The target is an IPT/TIG domain-containing protein from a Gemmatimonadota bacterium, possibly just one domain of it: MPGSYALKSFCSGTKPDRAGTSGNNITITGTNAIGNFSASVTSQGITTNYSGTYSTTPPDGITVHLTSPLPTDLVGTYRLRNDSLAVSGTVAGQRLSLVGTRVP

The starting binder is a nanobody, numbered sequentially along its chain rather than by an antibody scheme: QVQLQESGGGLVQAGGSLRLSCAASGHTSRLLGMGWFRQAPGKEREFVGAIHLVSGKTSYADSVKDRFTISRDNAKNTVYLEMNNLKPEDTAVYYCAAIVVFLPGIDDPDFWAYWGQGTQVTVSS

This is the structural model for those sequences.
Amino acid sequence: MPGSYALKSFCSGTKPDRAGTSGNNITITGTNAIGNFSASVTSQGITTNYSGTYSTTPPDGITVHLTSPLPTDLVGTYRLRNDSLAVSGTVAGQRLSLVGTRVP
Amino acid sequence: QVQLQESGGGLVQAGGSLRLSCAASGHTSRLLGMGWFRQAPGKEREFVGAIHLVSGKTSYADSVKDRFTISRDNAKNTVYLEMNNLKPEDTAVYYCAAIVVFLPGIDDPDFWAYWGQGTQVTVSS
Repeated sequence: MPGSYALKSFCSGTKPDRAGTSGNNITITGTNAIGNFSASVTSQGITTNYSGTYSTTPPDGITVHLTSPLPTDLVGTYRLRNDSLAVSGTVAGQRLSLVGTRVP
Repeated sequence: QVQLQESGGGLVQAGGSLRLSCAASGHTSRLLGMGWFRQAPGKEREFVGAIHLVSGKTSYADSVKDRFTISRDNAKNTVYLEMNNLKPEDTAVYYCAAIVVFLPGIDDPDFWAYWGQGTQVTVSS
């Protein structure tokens, strides 16, 4: 799971994917089971810098603990393939899903 | 649970000004953004603007840029939409909305978790 990822798609609820075309990235450190992340996400010219931790539970459970800018949790599932990380879950009752593609 | 209540709508002549308010109540400490959408008859709900409740940064749709301003109170529980130089095409129901995370797509109403009931703004020519 560790690495740098470009955010390639994201959706909320049942909406189709919205591609991240620039500047949206996620950096993950640690192991497949536990680690830290940081992300820079821009929407409508407003940039938010997220950070926090994650942990996984077999076979595909993930909990993401955002600590900045405000504490919140995403609870859901993940799928890790070669160059792709997909996370799907719920934040405060709102469903989210995202796909990141590993960058060198 | 978060509840949003808009106020300040009404009838105004073209070129005039109006200020809308949106008061948030309930579990508001989790909110990261608040914003405004509007819906004219026969049209879909469109993004007007948003404010990031931590950074205070604002963003606006091109159609209202330089005429509309979003601000907030010190407690971050109330946001305002100051509308200046109003045009007949600004006539719509204006909705306050709130979100827990700022992610790509905040211009899409489907990404917003909480909504007010709307307040009518009518701009006469």

The site spans target strands carrying Phe10, Ser43, Ile46, Thr48, Tyr50 and Gln94, and loops carrying Ser12, Lys15, Gln44, Pro69, Leu70 and Ala92. The nanobody's CDR1 and CDR2 meet the area around the target's Ile46 and Leu70, while CDR3 runs past Phe10, Ser43 and Gln94. Every structure and effect on binding here is computed, not measured. Each mutant is compared with the parent, the best design so far.

Is D110N predicted to improve binding to the target? No, it is roughly neutral. Asp110 in CDR3 forms a salt bridge with the target's Lys15. Asparagine, similar in size but uncharged, gives this up and only grazes the target's Ser12 and Gln94, so the bridge seems dispensable in this parent.

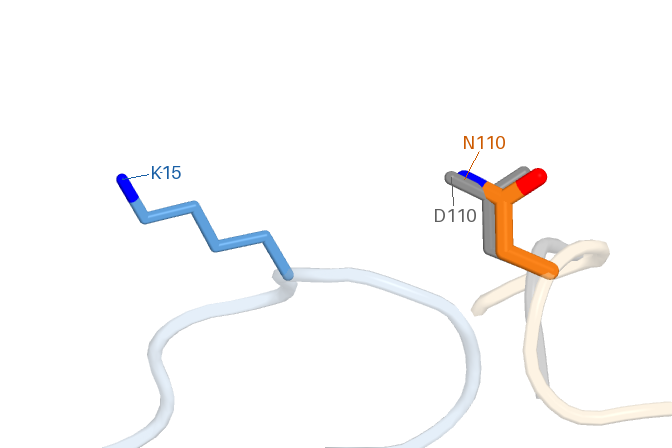
D110N beside the target's Lys15, with the old side chain in gray, the new one in orange and target residues in blue. Only one of the repeated predictions is pictured each time, with dashes for its possible hydrogen bonds; only those that persist from model to model count as bonds in the text.

Would F111V likely compromise the binder's hold? Unlikely; the predicted hold stays about the same. Phe111 in CDR3 rests against the target's Phe10, Ser12 and Arg18. Valine loses those contacts but keeps the backbone hydrogen bond to the target's Gln94, which may matter more than the ring.

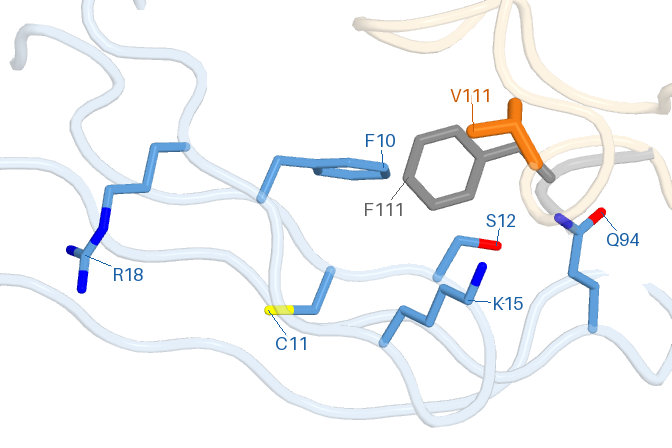
F111V with the target's Phe10, Ser12, Arg18 and Gln94.

Is R30Y predicted to strengthen or weaken binding? Neither. Arg30 in CDR1 only brushes the target's Leu70 and Thr72. Tyrosine settles against the target's Ala92, and the binder's Val100 gains a backbone hydrogen bond to Gln94, without apparent benefit.

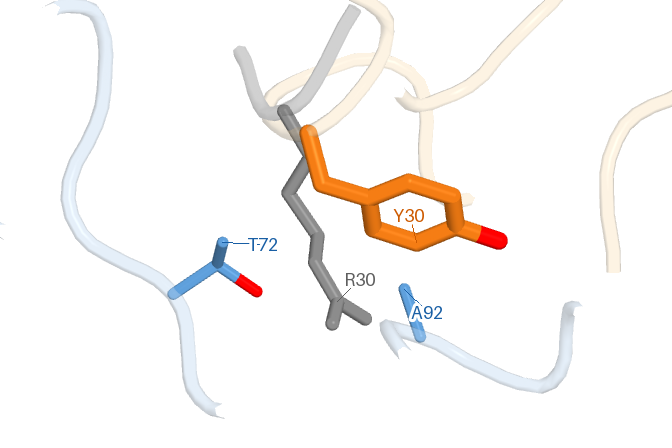
R30Y near the target's Thr72 and Ala92.

Does predicted binding go up, go down or stay flat with R30S/D107E? It stays flat. Ser30 makes as little contact as the arginine. In CDR3, Glu107 preserves aspartate's salt bridge to the target's Arg18 and adds a hydrogen bond to its Gln44, so the longer acid appears to fit.

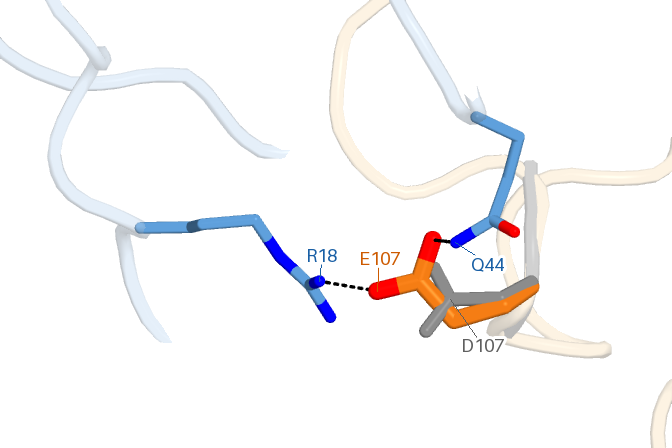
D107E with the target's Arg18 and Gln44.

Does D110T improve predicted binding? No, it makes little difference. Threonine only skims the target's Ser12, Lys15 and Gln94. Like asparagine, this compact polar residue drops the Lys15 salt bridge at no evident cost.

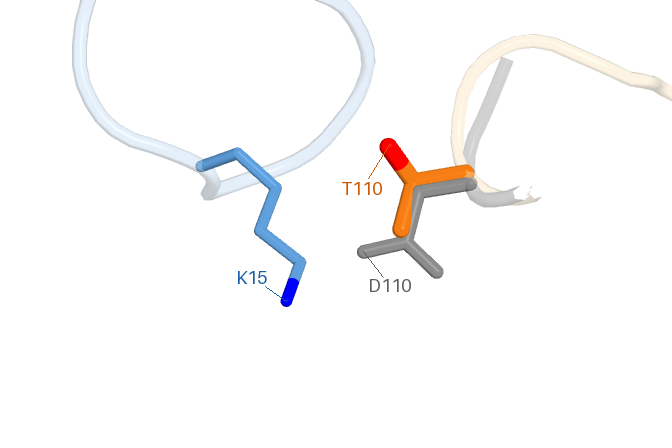
D110T beside the target's Lys15.

Would H52G be expected to loosen the hold? Yes, severely. His52 in CDR2 lies against the target's Ile46 and hydrogen-bonds to its Thr48. With glycine, the binder cannot be placed reliably on the target. The histidine probably anchors CDR2, though glycine's flexibility could also unsettle the loop. The starting design remains the parent.

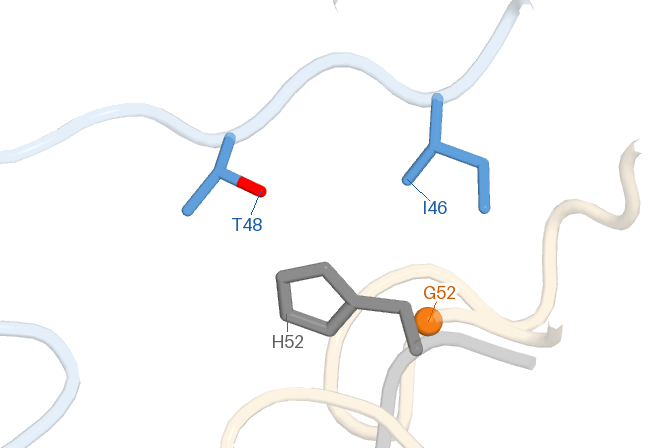
H52G with the target's Ile46 and Thr48.

Is the R30K/F111L mutant predicted to bind more strongly or more weakly? About the same. Lys30 reaches the target's Ala92. Leu111 loses the ring's contact with the target's Arg18 but retains Phe10, Ser12 and the backbone bond to Gln94. Both positions look tolerant.

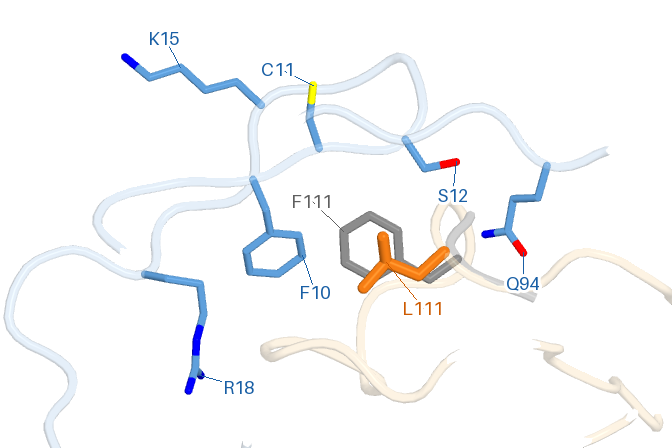
F111L with the target's Phe10, Ser12, Arg18 and Gln94.

Up, down or flat: what is predicted for S59A/G105D? Flat. Ala59 in CDR2 loses serine's hydrogen bond to the backbone of the target's Gln44, but still touches Gln44 and Ile46. Asp105 in CDR3 trades glycine's backbone bond to the target's Ser43 for contact with Phe10 and a salt bridge to Arg18, while the binder's Asp107 loses its own bridge there. Gains and losses may cancel.

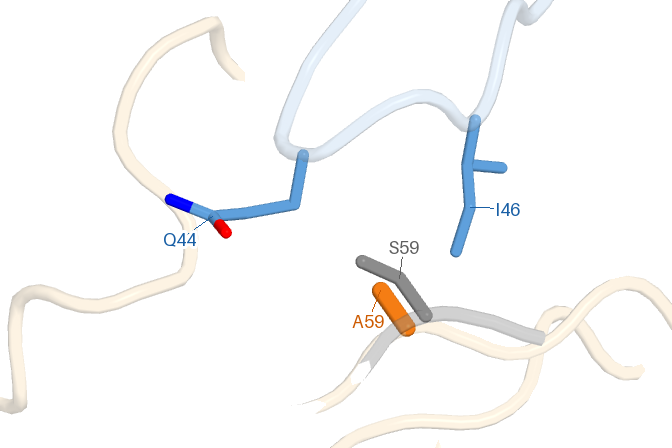
S59A with the target's Gln44 and Ile46.

Is G105R predicted to improve binding? Yes. Arg105 keeps the backbone bond to the target's Ser43 and adds contact with its Phe10. Elsewhere, the binder's Val101 meets the target's Tyr50, and Pro104 and Asp110 gain backbone hydrogen bonds to Ser43 and Ser12. A better-seated CDR3 may outweigh the new positive charge near the target's Arg18 and the loss of that residue's bridge to the binder's Asp107. This mutant becomes the parent.

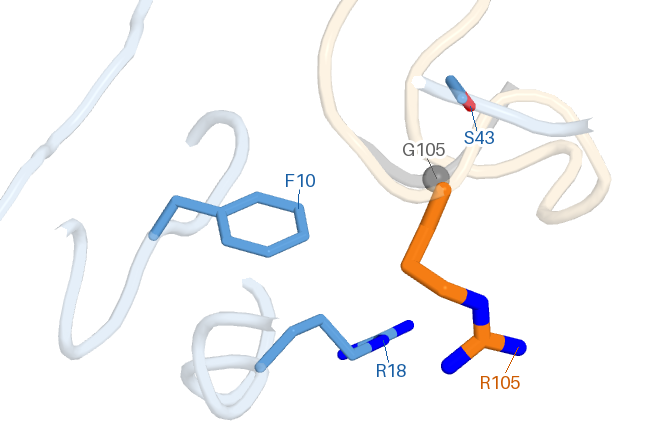
G105R with the target's Phe10, Arg18 and Ser43.

Would S59F/F102W likely compromise the hold? Yes, the predicted loss is large. Phe59 stays against the target's Gln44 and Ile46 but lacks serine's hydrogen bond. Trp102 in CDR3 keeps the contact with Ile46 and the backbone bond to the target's Tyr50. The binder's Leu32 loses the target's Leu70, and Pro104 loses Leu7 and Val41. Since Ala59 also lacked the hydrogen bond, crowding around Ile46 is the likelier cause, though neither replacement can be blamed individually.

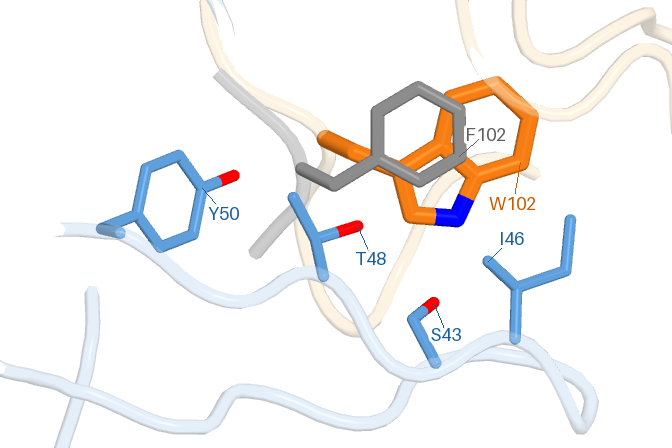
F102W with the target's Ser43, Ile46, Thr48 and Tyr50.

Is D108N/F111V predicted to strengthen or weaken binding? Neither. Asn108 in CDR3 exchanges a salt bridge with the target's Arg18 for a hydrogen bond to its Asp17, which also pairs with the binder's Arg105. Val111 covers less surface than phenylalanine but keeps the target's Phe10 and the Gln94 backbone bond. The charged partners here seem able to reshuffle.

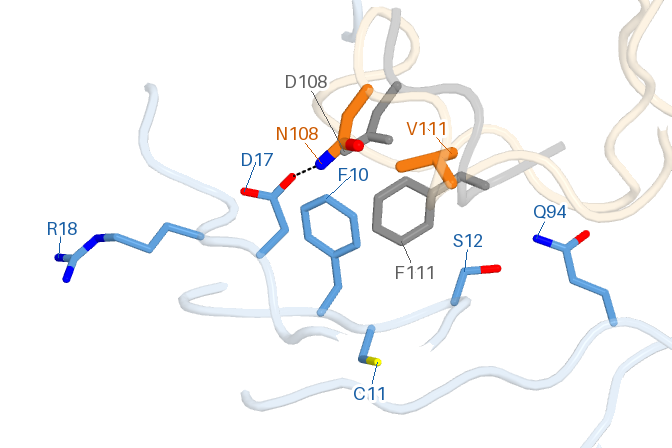
D108N/F111V with the target's Phe10, Asp17, Arg18 and Gln94.

Does D107L send predicted binding up, down or nowhere? Down. In this parent, Asp107 hydrogen-bonds to the target's Gln44, whereas leucine can only lean on it. The binder's Arg105 also loses the target's Phe10, and Asp110 and Phe111 lose Arg18. As glutamate was tolerated earlier, this position probably prefers a polar or acidic group.

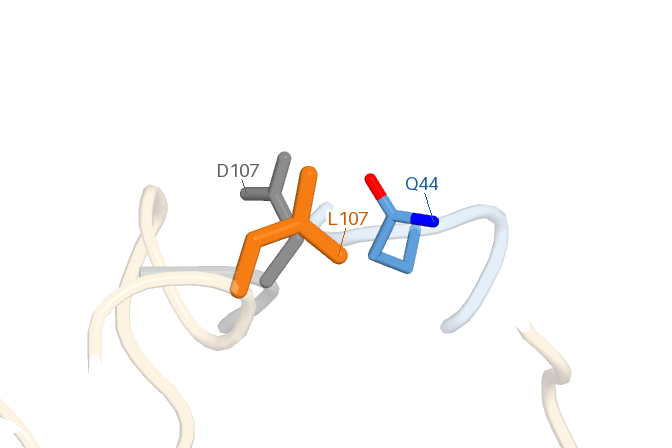
D107L beside the target's Gln44.

Does L103Y improve predicted binding? No, it makes it worse. Leu103 in CDR3 contacts the target's Phe10 and bonds through its backbone to Ser43. Tyrosine keeps these and reaches the target's Gln94 and Leu96, but the binder's Pro104 loses Leu7, and Arg105 loses Phe10 and Ser43. The larger ring may displace its neighbors.

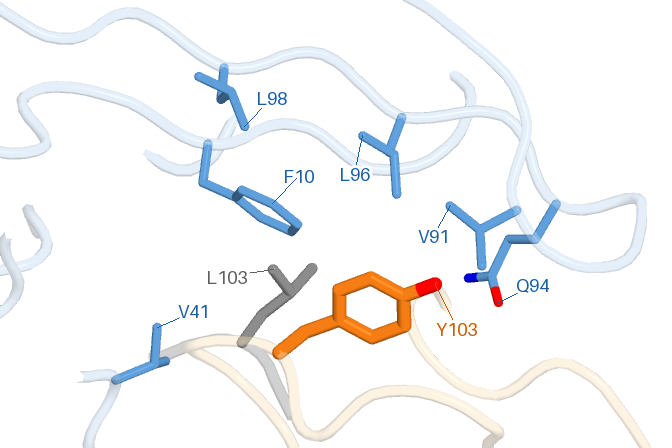
L103Y with the target's Phe10, Gln94 and Leu96.

Would P104I be expected to weaken the hold? Yes, it probably would. Pro104 in CDR3 nestles among the target's Leu7, Phe10, Asn24 and Val41. Isoleucine keeps Leu7, Val41 and the Ser43 backbone bond and gains Ala19, but leaves Phe10 and Asn24. The binder's Asp108, Asp110 and Phe111 all lose the target's Arg18, suggesting that the loop shifts unfavorably.

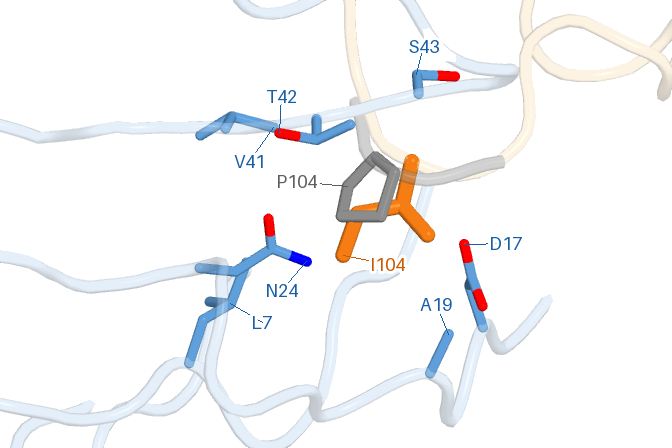
P104I with the target's Leu7, Ala19, Asn24, Val41 and Ser43.

Is P104G predicted to strengthen or weaken binding? To weaken it. Glycine retains only the backbone bond to the target's Ser43, and the binder's Leu103 and Arg105 lose theirs. Like isoleucine, it gives up the target's Phe10, which may be the important partner for this position.

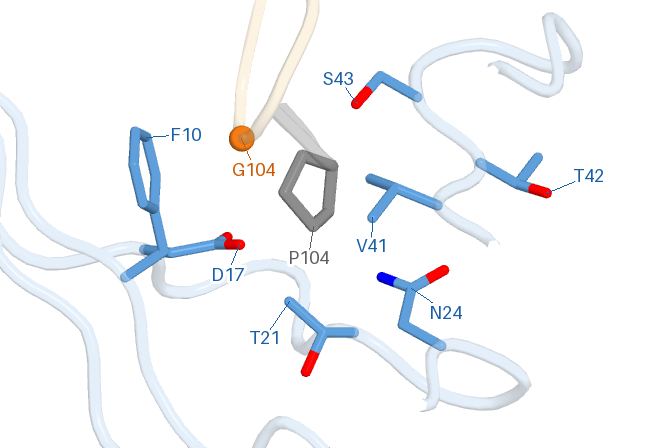
P104G with the target's Phe10, Asn24, Val41 and Ser43.

Up, down or flat: how is D110E expected to affect binding? Down. Asp110 now has salt bridges to the target's Lys15 and Arg18 and a backbone bond to Ser12. Glutamate merely touches Lys15, and the binder's Asp108 and Phe111 also lose Arg18. The shorter asparagine and threonine were tolerated, so length may be the problem, although they were tried in a different parent.

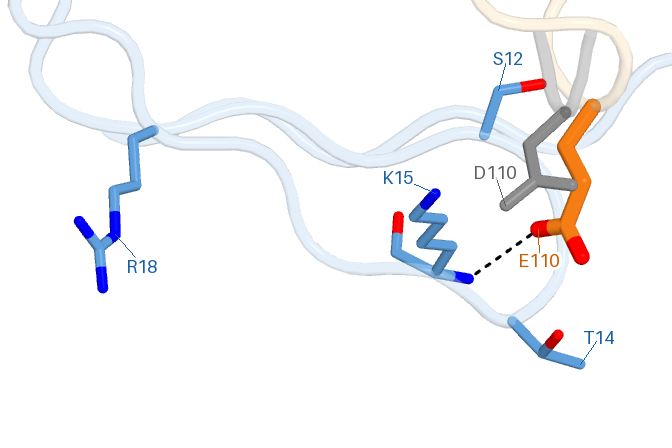
D110E with the target's Ser12, Lys15 and Arg18.

Is P104T/F111T predicted to improve binding? Yes. Thr104 leaves the target's Leu7, Asn24 and Val41 but stays on Phe10, bonding to its backbone through both main chain and side chain, and also hydrogen-bonds to Asp17. Unlike proline, threonine has a backbone NH and a hydroxyl to donate. Thr111 keeps only the backbone bond to the target's Gln94, which the binder's Ile99 and Val100 now also engage. The new bonds to Phe10 are a plausible cause, but neither replacement is tested alone. Both pass into the new parent.

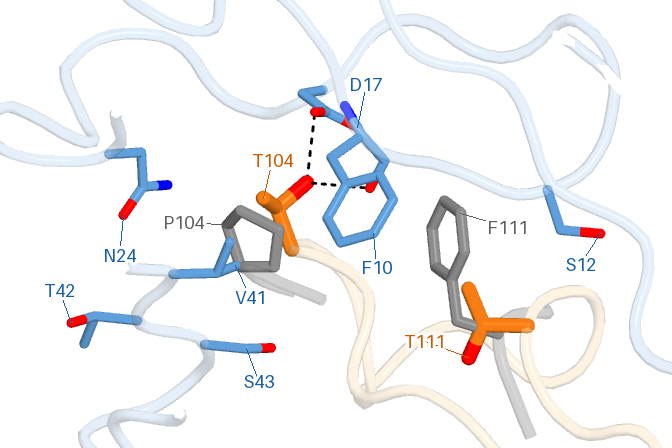
P104T/F111T with the target's Phe10, Ser12, Asp17 and Ser43.

Would R30F/V101Y likely compromise the hold? Yes, and the predicted drop is large. Phe30 meets the target's Ala92, as tyrosine did harmlessly before. Val101 in CDR3 sits among the target's Phe10, Tyr50, Val91 and Leu96, with a backbone bond to Gln94. Tyr101 gains a hydrogen bond to Ser12 but loses Tyr50, Val91 and Gln94, and the binder's Ile99 and Val100 lose contacts too. Excess bulk at 101 is the likelier explanation, though it is not isolated.

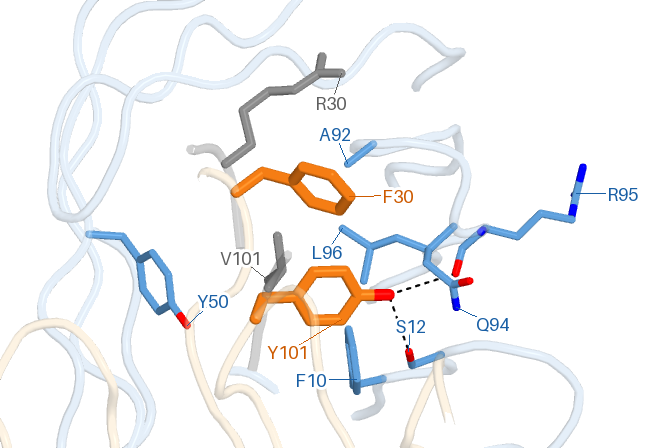
R30F/V101Y with the target's Phe10, Ser12, Tyr50, Ala92 and Gln94.

Is A113P predicted to strengthen or weaken binding? To strengthen it. Proline, near the end of CDR3, touches the target's Gln94 just as alanine does. The binder's Phe102 gains contact with the target's Ser43, while Thr104 and Arg105 lose hydrogen bonds to Ser43 and Pro16, respectively. These contacts do not explain the gain; proline may stiffen the loop in a useful shape. The replacement is kept.

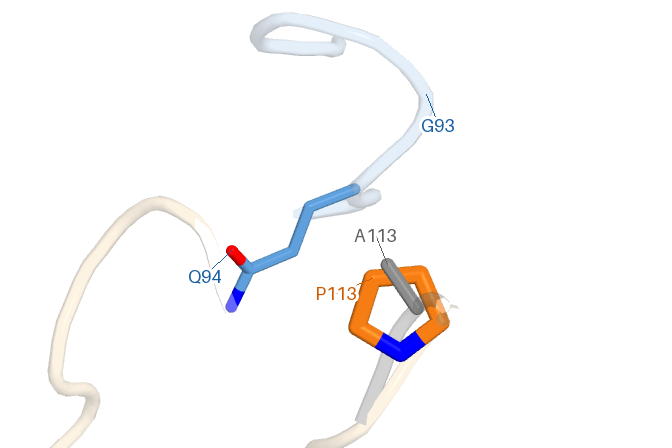
A113P beside the target's Gly93 and Gln94.

The best design overall is P104T/G105R/F111T/A113P, with a confidently modelled interface and far better predicted binding than the start: QVQLQESGGGLVQAGGSLRLSCAASGHTSRLLGMGWFRQAPGKEREFVGAIHLVSGKTSYADSVKDRFTISRDNAKNTVYLEMNNLKPEDTAVYYCAAIVVFLTRIDDPDTWPYWGQGTQVTVSS

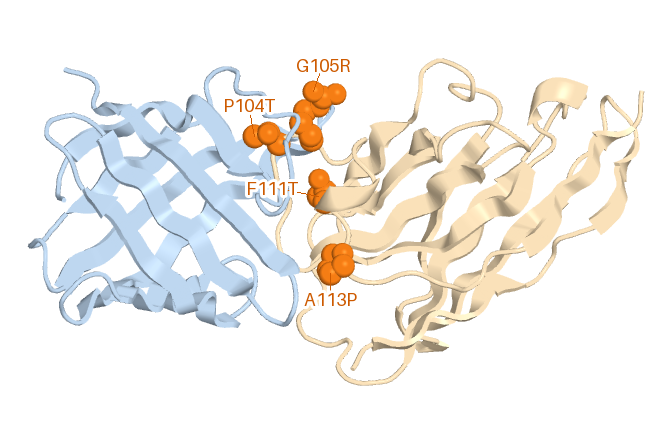
The final complex, with the target in pale blue, the binder in pale orange and side chains that differ from the start as orange spheres.

What does this target want from a binder? The predictions favor a CDR3 whose backbone bonds to the target's Phe10, Ser43, Tyr50 and Gln94, with moderately sized hydrophobic side chains at binder positions 101 and 103 and phenylalanine at 102. They also favor keeping His52 against the target's Ile46 and Thr48. The binder's Leu32 and Val54, never varied, cover the target's Pro69 and Leu70.

Binder position 104 does best in the models when it engages the target's Phe10, as threonine does alongside Thr111. Arginine at 105 and proline at 113 are favored, perhaps for shaping the loop, since Arg105 has no notable target contact in the final model. Position 107 suits an acid, 110 a short polar or acidic residue, and 30 and 111 accept varied side chains.

The predictions argue against glycine at 52 or 104, isoleucine at 104, leucine at 107, glutamate at 110 and tyrosine at 103. Larger aromatic residues at 59, 101 and 102 are also suspect, although each appears only in a double mutant.